# Tuning a minibinder against a Lentzea SUKH-3 immunity protein

Target, a SUKH-3 immunity protein from Lentzea (possibly one domain of it): MSPRFSPDVEQRLRRAGWFPGREVDTEAWRVPLEEEGFVFPDVVVRFLREFNDLYLVHDGRGVDVGRQPVEFDPTLAVGEVDRFEAWGADVGRTIAPLGELERGMFFLGMDETGEIYLVSNWAARYGVGDAGLERLLLGYRGEELPQ

Starting binder, 94 residues: DLAKEIFDLILEYIGDEDDFDYKILAAIRDNPDDFPEKVIAWKIIRILYNFGQEMKDDEDAIELALEAFEYFGNYFPGYREDFEITEEYIKELR

Backbone model:
């Protein structure tokens, strides 16, 4: 038996307003961002349909690093198409924005396979889908990508 | 105005027009109305953090970053705590 999330992560998600089967609007953010030049793979749209508009306010020790607030809001990446395109090209993927980590210090992204990324002037990856989200929220250090 | 002067000084320190932070800070300076207020505040916080990390050995650049954190924390009072928390990271580099 394999629950989606550990009890700790599930509790944090529920405190932020998540529940199984949650669905929120996707067109209000997706249409303007696509007009700017972002490409949103289907898996990213499905992820944000479930998790967008959540703000996880937490702190304390994580596995590798301190747990920082996570905000799912792809519109925080307005103007950043070049950054996401450059990292996408480096790894051979299409990376779309999910939101931000640590009160705006880092962007969060997801590619067409569901891999979750931290995106800045450098990039790191956390893993695919629920497992990647679990690692992010537990405070793992992402696997830094080559420059 | 003082916001523009601070942006111009930071852009001069970065120097590289192909730098992602350079491009987005210049876009905010030139066309702030293209961005929601929250987006501007978060981008400034991130850019100041990156700037402070890159310039940690340049005392004048660090003082500029600290001045900018205080200025923009007052300019965006709804985000003041976020500016203050991030500023502390930069103060610890000294």
């Amino acid at each position: 038996m394999s629950p989606r999330f550990s009890p700790d992560v599930e509790q944090r998600l529920r405190r932020a307003g998540w529940f199984p089967g949650r669905e929120v609007d996707t067109e209000a953010w997706r249409v303007p961002l696509e007009e700017e030049g972002f490409v949103f793979p289907d898996v990213v749209v499905r992820f944000l349909r479930e998790f967008n508009d959540l703000y996880l306010v937490h702190d304390g020790r994580g596995v590798d690093v301190g747990r920082q607030p996570v905000e799912f809001d792809p519109t925080l990446a307005v103007g950043e198409v070049d950054r996401f395109e450059a990292w996408g090209a480096d790894v051979g993927r299409t990376i779309a924005p999910l939101g931000e980590l640590e009160r705006g210090m880092f962007f969060l992204g997801m590619d067409e396979t569901g891999e979750i990324y931290l995106v800045s002037n450098w990039a790191a990856r956390y893993g695919v889908g629920d497992a990647g989200l679990e690692r992010l929220l537990l405070g793992y250090r992402g696997e830094e990508l080559p420059q | 105005d003082l916001a523009k002067e601070i942006f111009d000084l930071i852009l001069e320190y970065i120097g590289d027009e192909d730098d992602f932070d350079y491009k987005i800070l210049a876009a905010i300076r030139d066309n702030p109305d293209d961005f929601p207020e929250k987006v501007i505040a978060w981008k400034i916080i991130r850019i100041l953090y990156n700037f402070g990390q890159e310039m940690k050995d340049d005392e004048d650049a660090i003082e500029l970053a600290l001045e900018a954190f205080e200025y923009f924390g007052n300019y965006f009072p709804g985000y003041r705590e976020d500016f203050e928390i991030t500023e502390e990271y930069i103060k610890e580099l000294r």

The target site mixes acidic residues (Glu71, Glu80, Asp82, Glu100, Glu102), arginines (Arg83, Arg103) and hydrophobic side chains (Leu76, Val78, Met105, Phe106, Phe107). The binder lays helix 3 across it, flanked by helices 2 and 5. Every structure and binding effect here is computed, not measured.

Each candidate is compared with its parent, the best design so far. Mutations are always in the binder.

## F20T, K23N, R46K, D82Y

With these mutations in place, the target is predicted to be engaged far worse than by the parent. Thr20 keeps only target Arg83 from the patch Phe20 covered, and Asn23 drops the salt bridge to target Asp82. Lys46 trades target Glu80 for Glu100 and leaves Met105, while Tyr82 touches target Arg103 without pairing with its charge. Any of these could contribute.

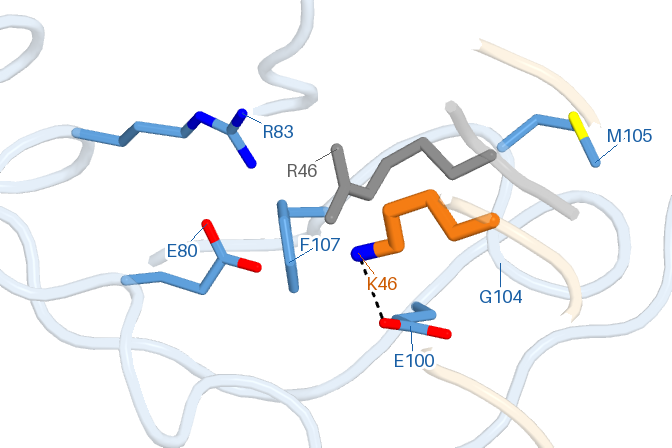
R46K near target Glu80, Glu100 and Phe107, with the old side chain gray, the new one orange and target residues blue. Only one of the repeated predictions is pictured each time, with dashes for its possible hydrogen bonds; some don't hold up in repeat predictions, and the text doesn't count them.

## R46Q

This change seems to hurt predicted binding badly. Arg46, on helix 3, pairs with target Glu80 and lies against Met105 and Phe107. With the shorter, neutral glutamine, the binder cannot be placed reliably, which suggests this position helps anchor it.

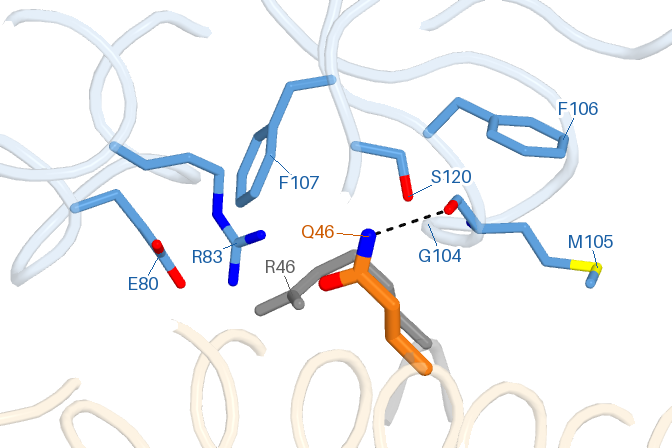
R46Q with target Glu80, Arg83, Met105 and Phe107.

## E12D, W42R, Y89K

This candidate gives a large predicted affinity gain and becomes the parent. Trp42 rested on target Leu76, Arg103 and Gly104, whereas Arg42 forms salt bridges with target Glu71 and Glu100. On helix 5, Lys89 turns the tyrosine's hydrogen bond to target Glu102 into a salt bridge and still touches Met105. Position 12 makes no lasting contact either way. Matching the target's acids is the likely explanation, though the credit is shared.

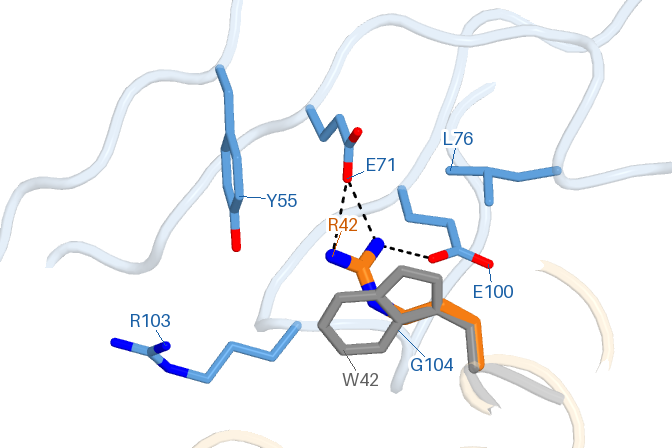
W42R with target Glu71, Leu76, Glu100 and Arg103.

## I24F

With I24F, modelled binding is worse than the parent's. Both side chains sit on target Gly79, so the ring finds no new partner for helix 2. Elsewhere, binder Lys38 loses target Asp73 and Val39 loses Leu76, although the binder's C-terminus gains contacts. A rigid ring may fit awkwardly against this loop.

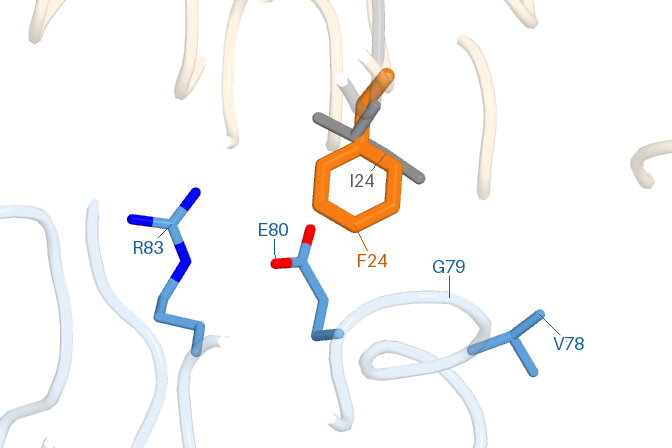
I24F beside target Val78, Gly79 and Glu80.

## R42F, K43G, E81D, D82S

These changes seem to do major harm in the prediction. Binder Arg42 loses target Glu71 and Glu100, Lys43 loses Glu80 and its backbone hydrogen bonds, and Asp82 loses Arg103. The binder adopts a different pose, with Phe42 on target Arg22 and Asp53, and Asp81 near the like-charged target Asp25. Removing so much charge pairing probably unseats it.

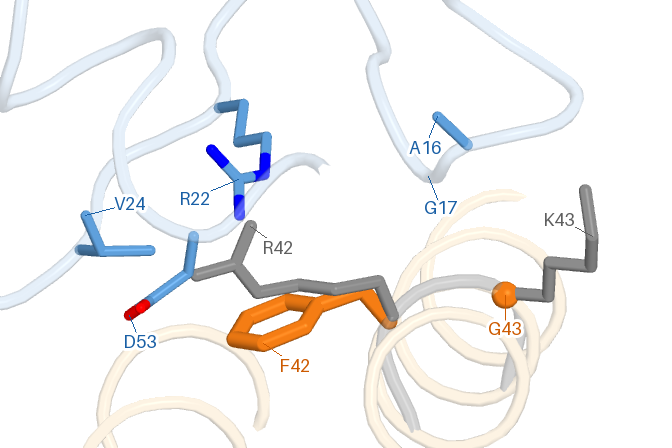
R42F and K43G near target Gly17, Arg22 and Asp53, with the old binder laid onto the new pose.

## F20Y, D21S, E81R

Predicted affinity falls for this candidate. Tyr20 keeps target Asp82 and Arg83 but misses Ala86. Ser21 gives up both the salt bridge to target Arg83 and a hydrogen bond to Asn121. Glu81 only grazed target Arg103 and Arg81 has no steady partner, so helix 2 is the likelier source of the loss.

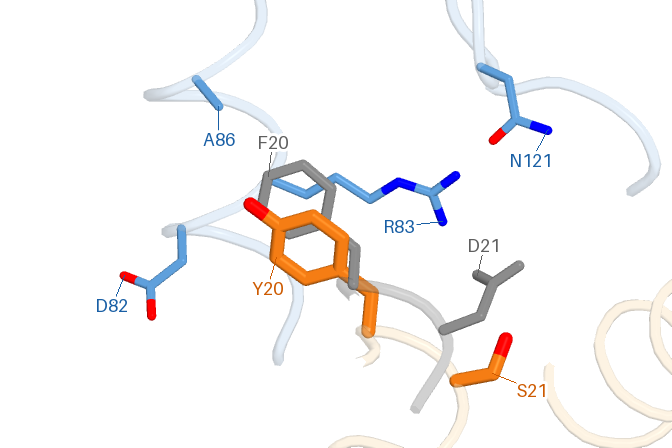
F20Y and D21S with target Asp82, Arg83, Ala86 and Asn121.

## E5G

With E5G in place, the target is predicted to be bound better, and the mutation is carried forward. Position 5, on helix 1, has no steady target contact before or after. Small shifts appear elsewhere, such as binder Ile24 reaching target Glu80, but the contacts do not explain the gain.

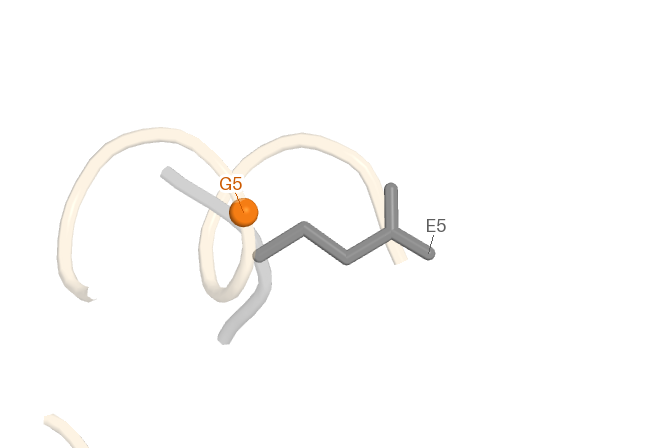
E5G, with no target residue close enough to draw.

## E81D, D82P, L93Y, R94K

This set seems to weaken predicted binding greatly. In this parent, binder Glu81 and Asp82 both pair with target Arg103. The shorter Asp81 loses contact, and Pro82 touches target Arg103 and Met105 but has no charge and may distort helix 5. Tyr93 finds no partner, and Lys94 loses the arginine's contacts with target Trp122, Arg141 and Glu144.

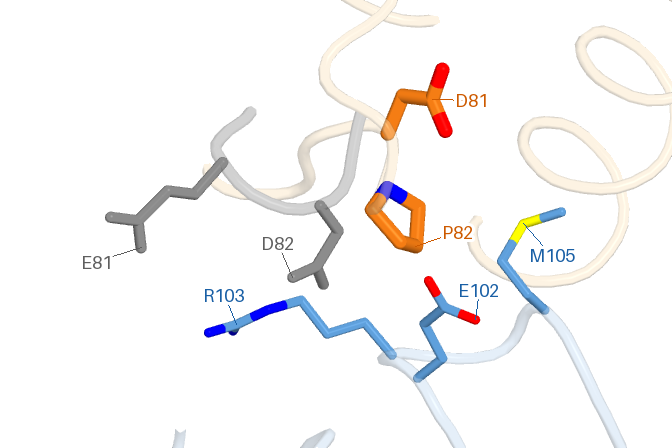
D82P and E81D with target Glu102, Arg103 and Met105.

## K23Y, F35Y, R46N, Y49L

The result is a large predicted affinity loss. Tyr23 abandons target Asp82, while Tyr35 keeps the phenylalanine's contact with target Val78. Asn46 hydrogen-bonds to the backbone of target Gly104 and Met105, giving up Glu80 and Phe107. Leu49 keeps target Met105 but loses Phe106. The new hydrogen bonds apparently cannot cover these losses.

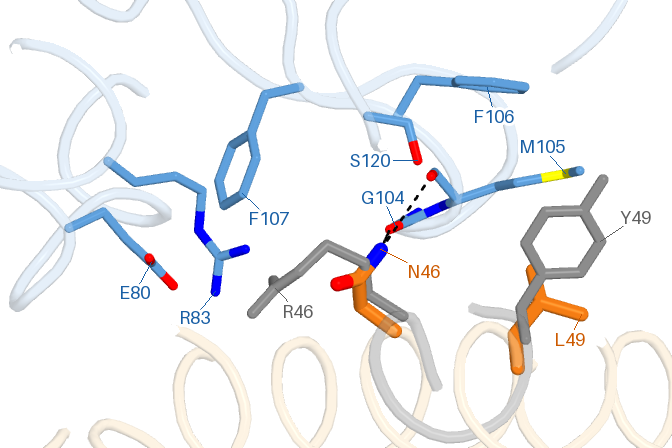
R46N and Y49L with target Glu80, Met105, Phe106 and Phe107.

## I24M, A27K, F51L

With these mutations, the target is engaged worse in the model. Met24 touches target Gly79 and Glu80 just as isoleucine did, Lys27 now brushes Gly79, and position 51 stays out of contact. Binder Asn50 loses a hydrogen bond to target Ser120, but no clear cause stands out.

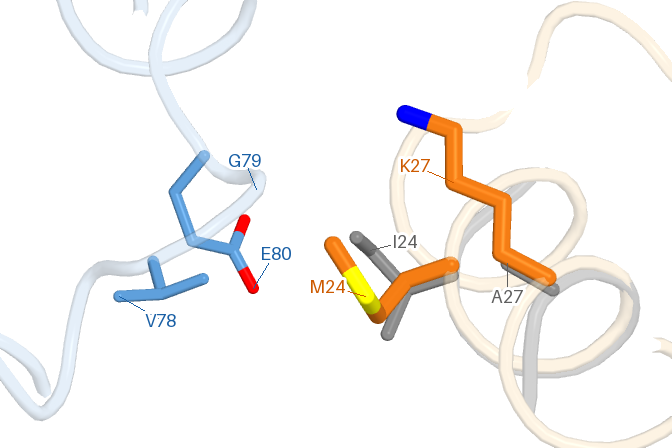
I24M and A27K beside target Val78, Gly79 and Glu80.

## F20M, K23F, R46N

These changes seem to hurt severely, going by the prediction. Met20 misses target Ala86, and Phe23 cannot pair with target Asp82. Asn46 again swaps the arginine's salt bridge and packing for backbone hydrogen bonds. Positions 23 and 46 have again lost their charges together, so their effects cannot be separated.

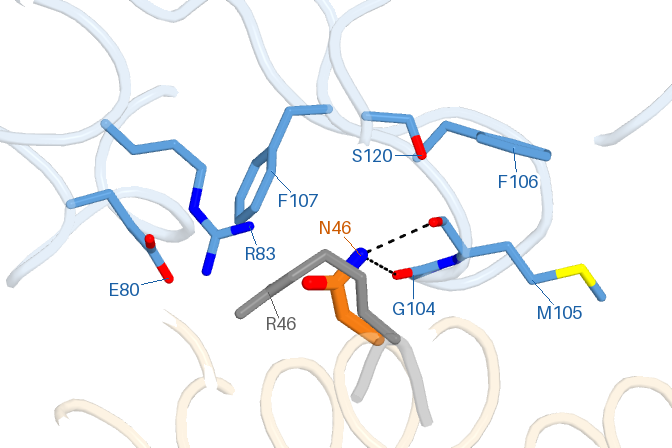
R46N with target Glu80, Gly104, Met105 and Phe107.

## F20W, R42W, D82M

This candidate shows a steep drop in predicted affinity. Trp20 covers the same target residues as Phe20. Trp42 rests on target Arg103 and Gly104 without the salt bridges to Glu71 and Glu100, and Met82 touches target Arg103 without offsetting its charge. This fits the idea that hydrophobic bulk is a poor substitute for charge pairing here.

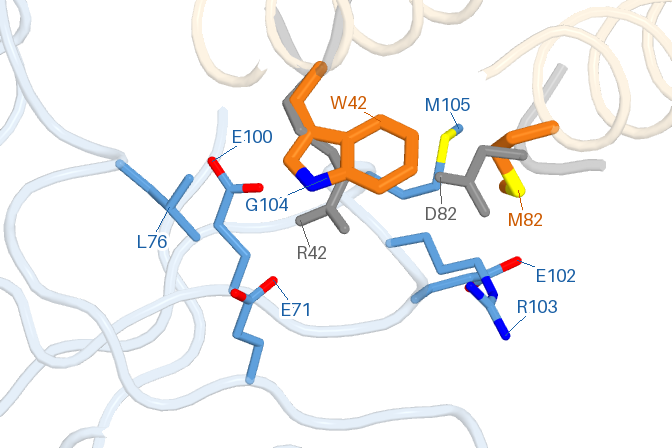
R42W and D82M with target Glu71, Glu100, Arg103 and Gly104.

## I24M, I40L, I45V, E87R

With these in place, predicted binding improves, and all are carried into the new parent. Met24 keeps target Gly79 and Glu80, Val45 only skims the target's Arg103 loop, much as isoleucine did, and positions 40 and 87 have no steady contact. Binder Lys38 regains target Asp73 and Arg42 picks up Leu76, so the benefit may be indirect. I24M also appeared in a weaker candidate and cannot be credited alone.

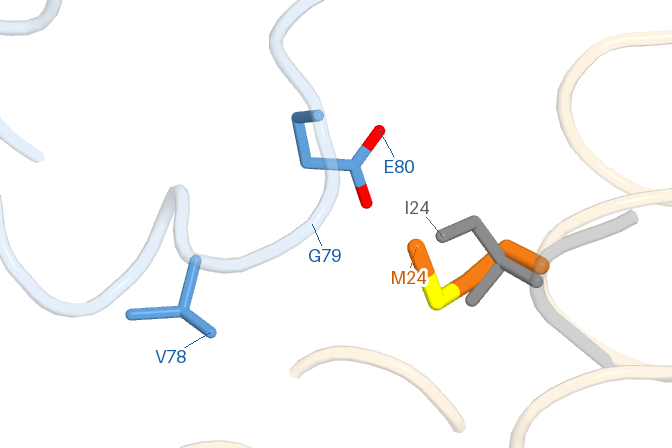
I24M beside target Val78, Gly79 and Glu80.

## F69L

This change seems to hurt predicted binding. Position 69, on helix 4, does not contact the target, yet binder Arg42 stops packing on target Glu100 and Lys89 leaves Met105. The smaller side chain may alter how the helices support the interface.

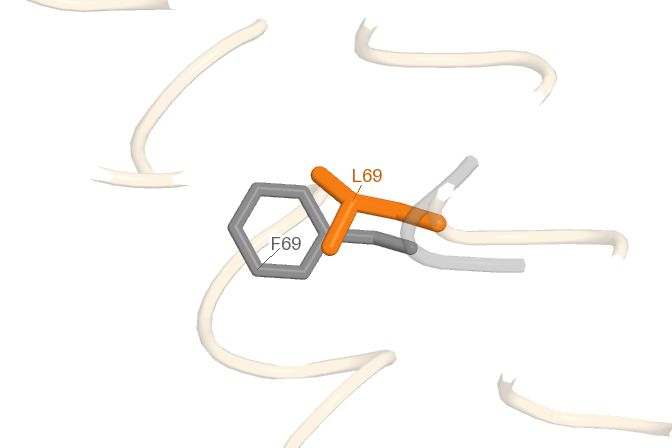
F69L, with no target residue near enough to show.

## K23R, R46H, E81K, I85V

Predicted affinity is about level, so the parent stays. Arg23 preserves the salt bridge to target Asp82, and Val85 still touches target Arg103. His46 keeps only target Phe107, and Lys81 puts a like charge beside Arg103. In this combination, then, the salt bridges from positions 46 and 81 are dispensable. Perhaps histidine's flat ring preserves useful packing while removing arginine's repulsion from target Arg83.

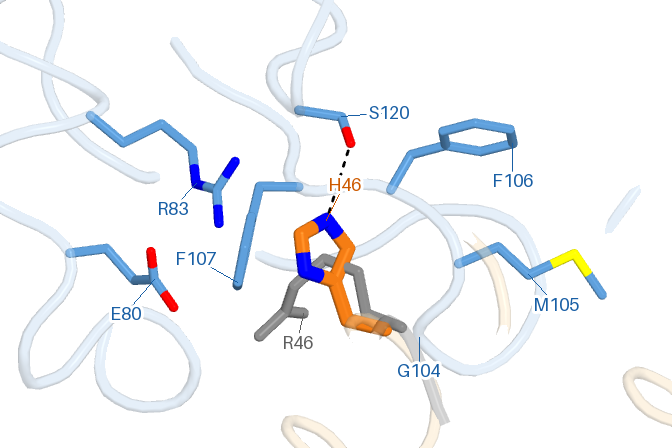
R46H with target Glu80, Arg83, Met105 and Phe107.

## R42Q, K43R, K89F

With these mutations, modelled engagement is far worse. Gln42 trades target Glu71 and Glu100 for a backbone hydrogen bond to Arg103. Arg43 picks up target Glu100 and Phe107 but leaves Glu80, and Phe89 loses target Glu102 and Met105. The net loss of charge pairing is a plausible cause.

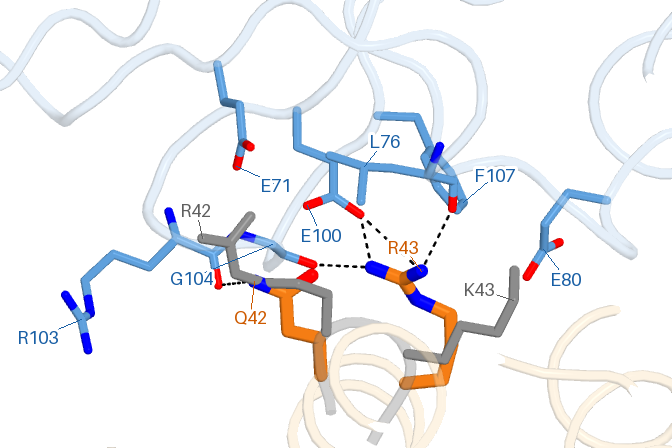
K43R and R42Q with target Glu71, Leu76, Glu80 and Glu100.

## I85V

This change seems to do essentially nothing to predicted binding, and it is not kept. Valine packs on target Arg103 as isoleucine does, so the extra methyl group appears unnecessary.

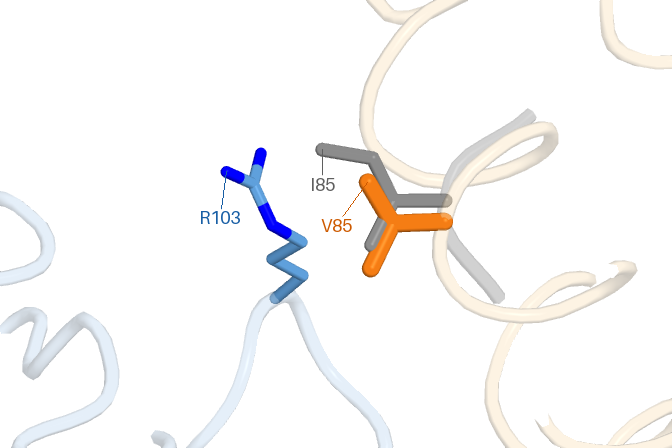
I85V against target Arg103.

## V39T, E81D, T86S, K89F

This candidate gives a large loss in predicted affinity. The more polar Thr39 barely reaches target Leu76, where valine packed, and the smaller Ser86 loosens contact with target Met105. Asp81 loses target Arg103, and Phe89 again loses Glu102 and Met105. Weaker packing and lost salt bridges probably add up.

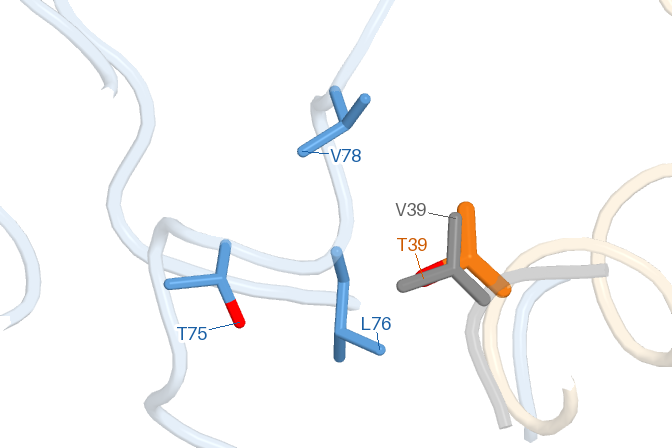
V39T near target Thr75, Leu76 and Val78.

## The resulting design

The best design overall carries E5G, E12D, I24M, I40L, W42R, I45V, E87R and Y89K. It is predicted to bind far better than the starting design, with a confidently modelled interface.

Final sequence: DLAKGIFDLILDYIGDEDDFDYKMLAAIRDNPDDFPEKVLARKIVRILYNFGQEMKDDEDAIELALEAFEYFGNYFPGYREDFEITREKIKELR

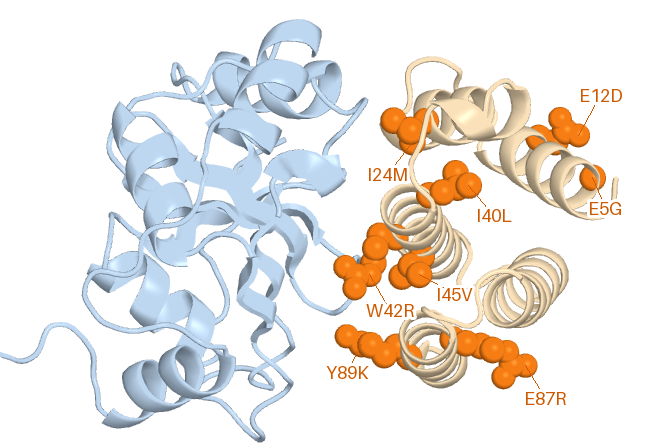
The final complex, with the target pale blue, the binder pale orange and side chains that differ from the start as orange spheres.

## What this target wants

The predictions favor long, positive side chains facing the target's acids. On helix 3, binder Arg42 meets Glu71 and Glu100, Lys38 meets Glu71 and Asp73, and Lys43 meets Glu80. On the flanks, binder Lys89 meets Glu102, and lysine or arginine at 23 meets the target's Asp82. Position 46 favors arginine, with histidine tolerated in one combination, possibly because both can lie against target Phe107.

The target's arginines are matched by binder acids: Asp21 for Arg83, and Asp82 for Arg103, with Glu81 apparently less essential. Packing comes from binder Phe20 on the target's Asp82–Ala86 helix, Phe35 and Val39 on Val78 and Leu76, and Tyr49 and Thr86 around Met105. Isoleucine or valine serves at 85.

The predictions argue against glutamine at 46, phenylalanine at 24 and shrinking Phe69, each tested alone. Less directly, since the evidence comes from combinations, they disfavor asparagine or lysine at 46 and neutral replacements at 21, 23, 42, 43, 82 or 89. Residues away from the target also shift the predictions, so check those mutations as carefully as the ones at the interface.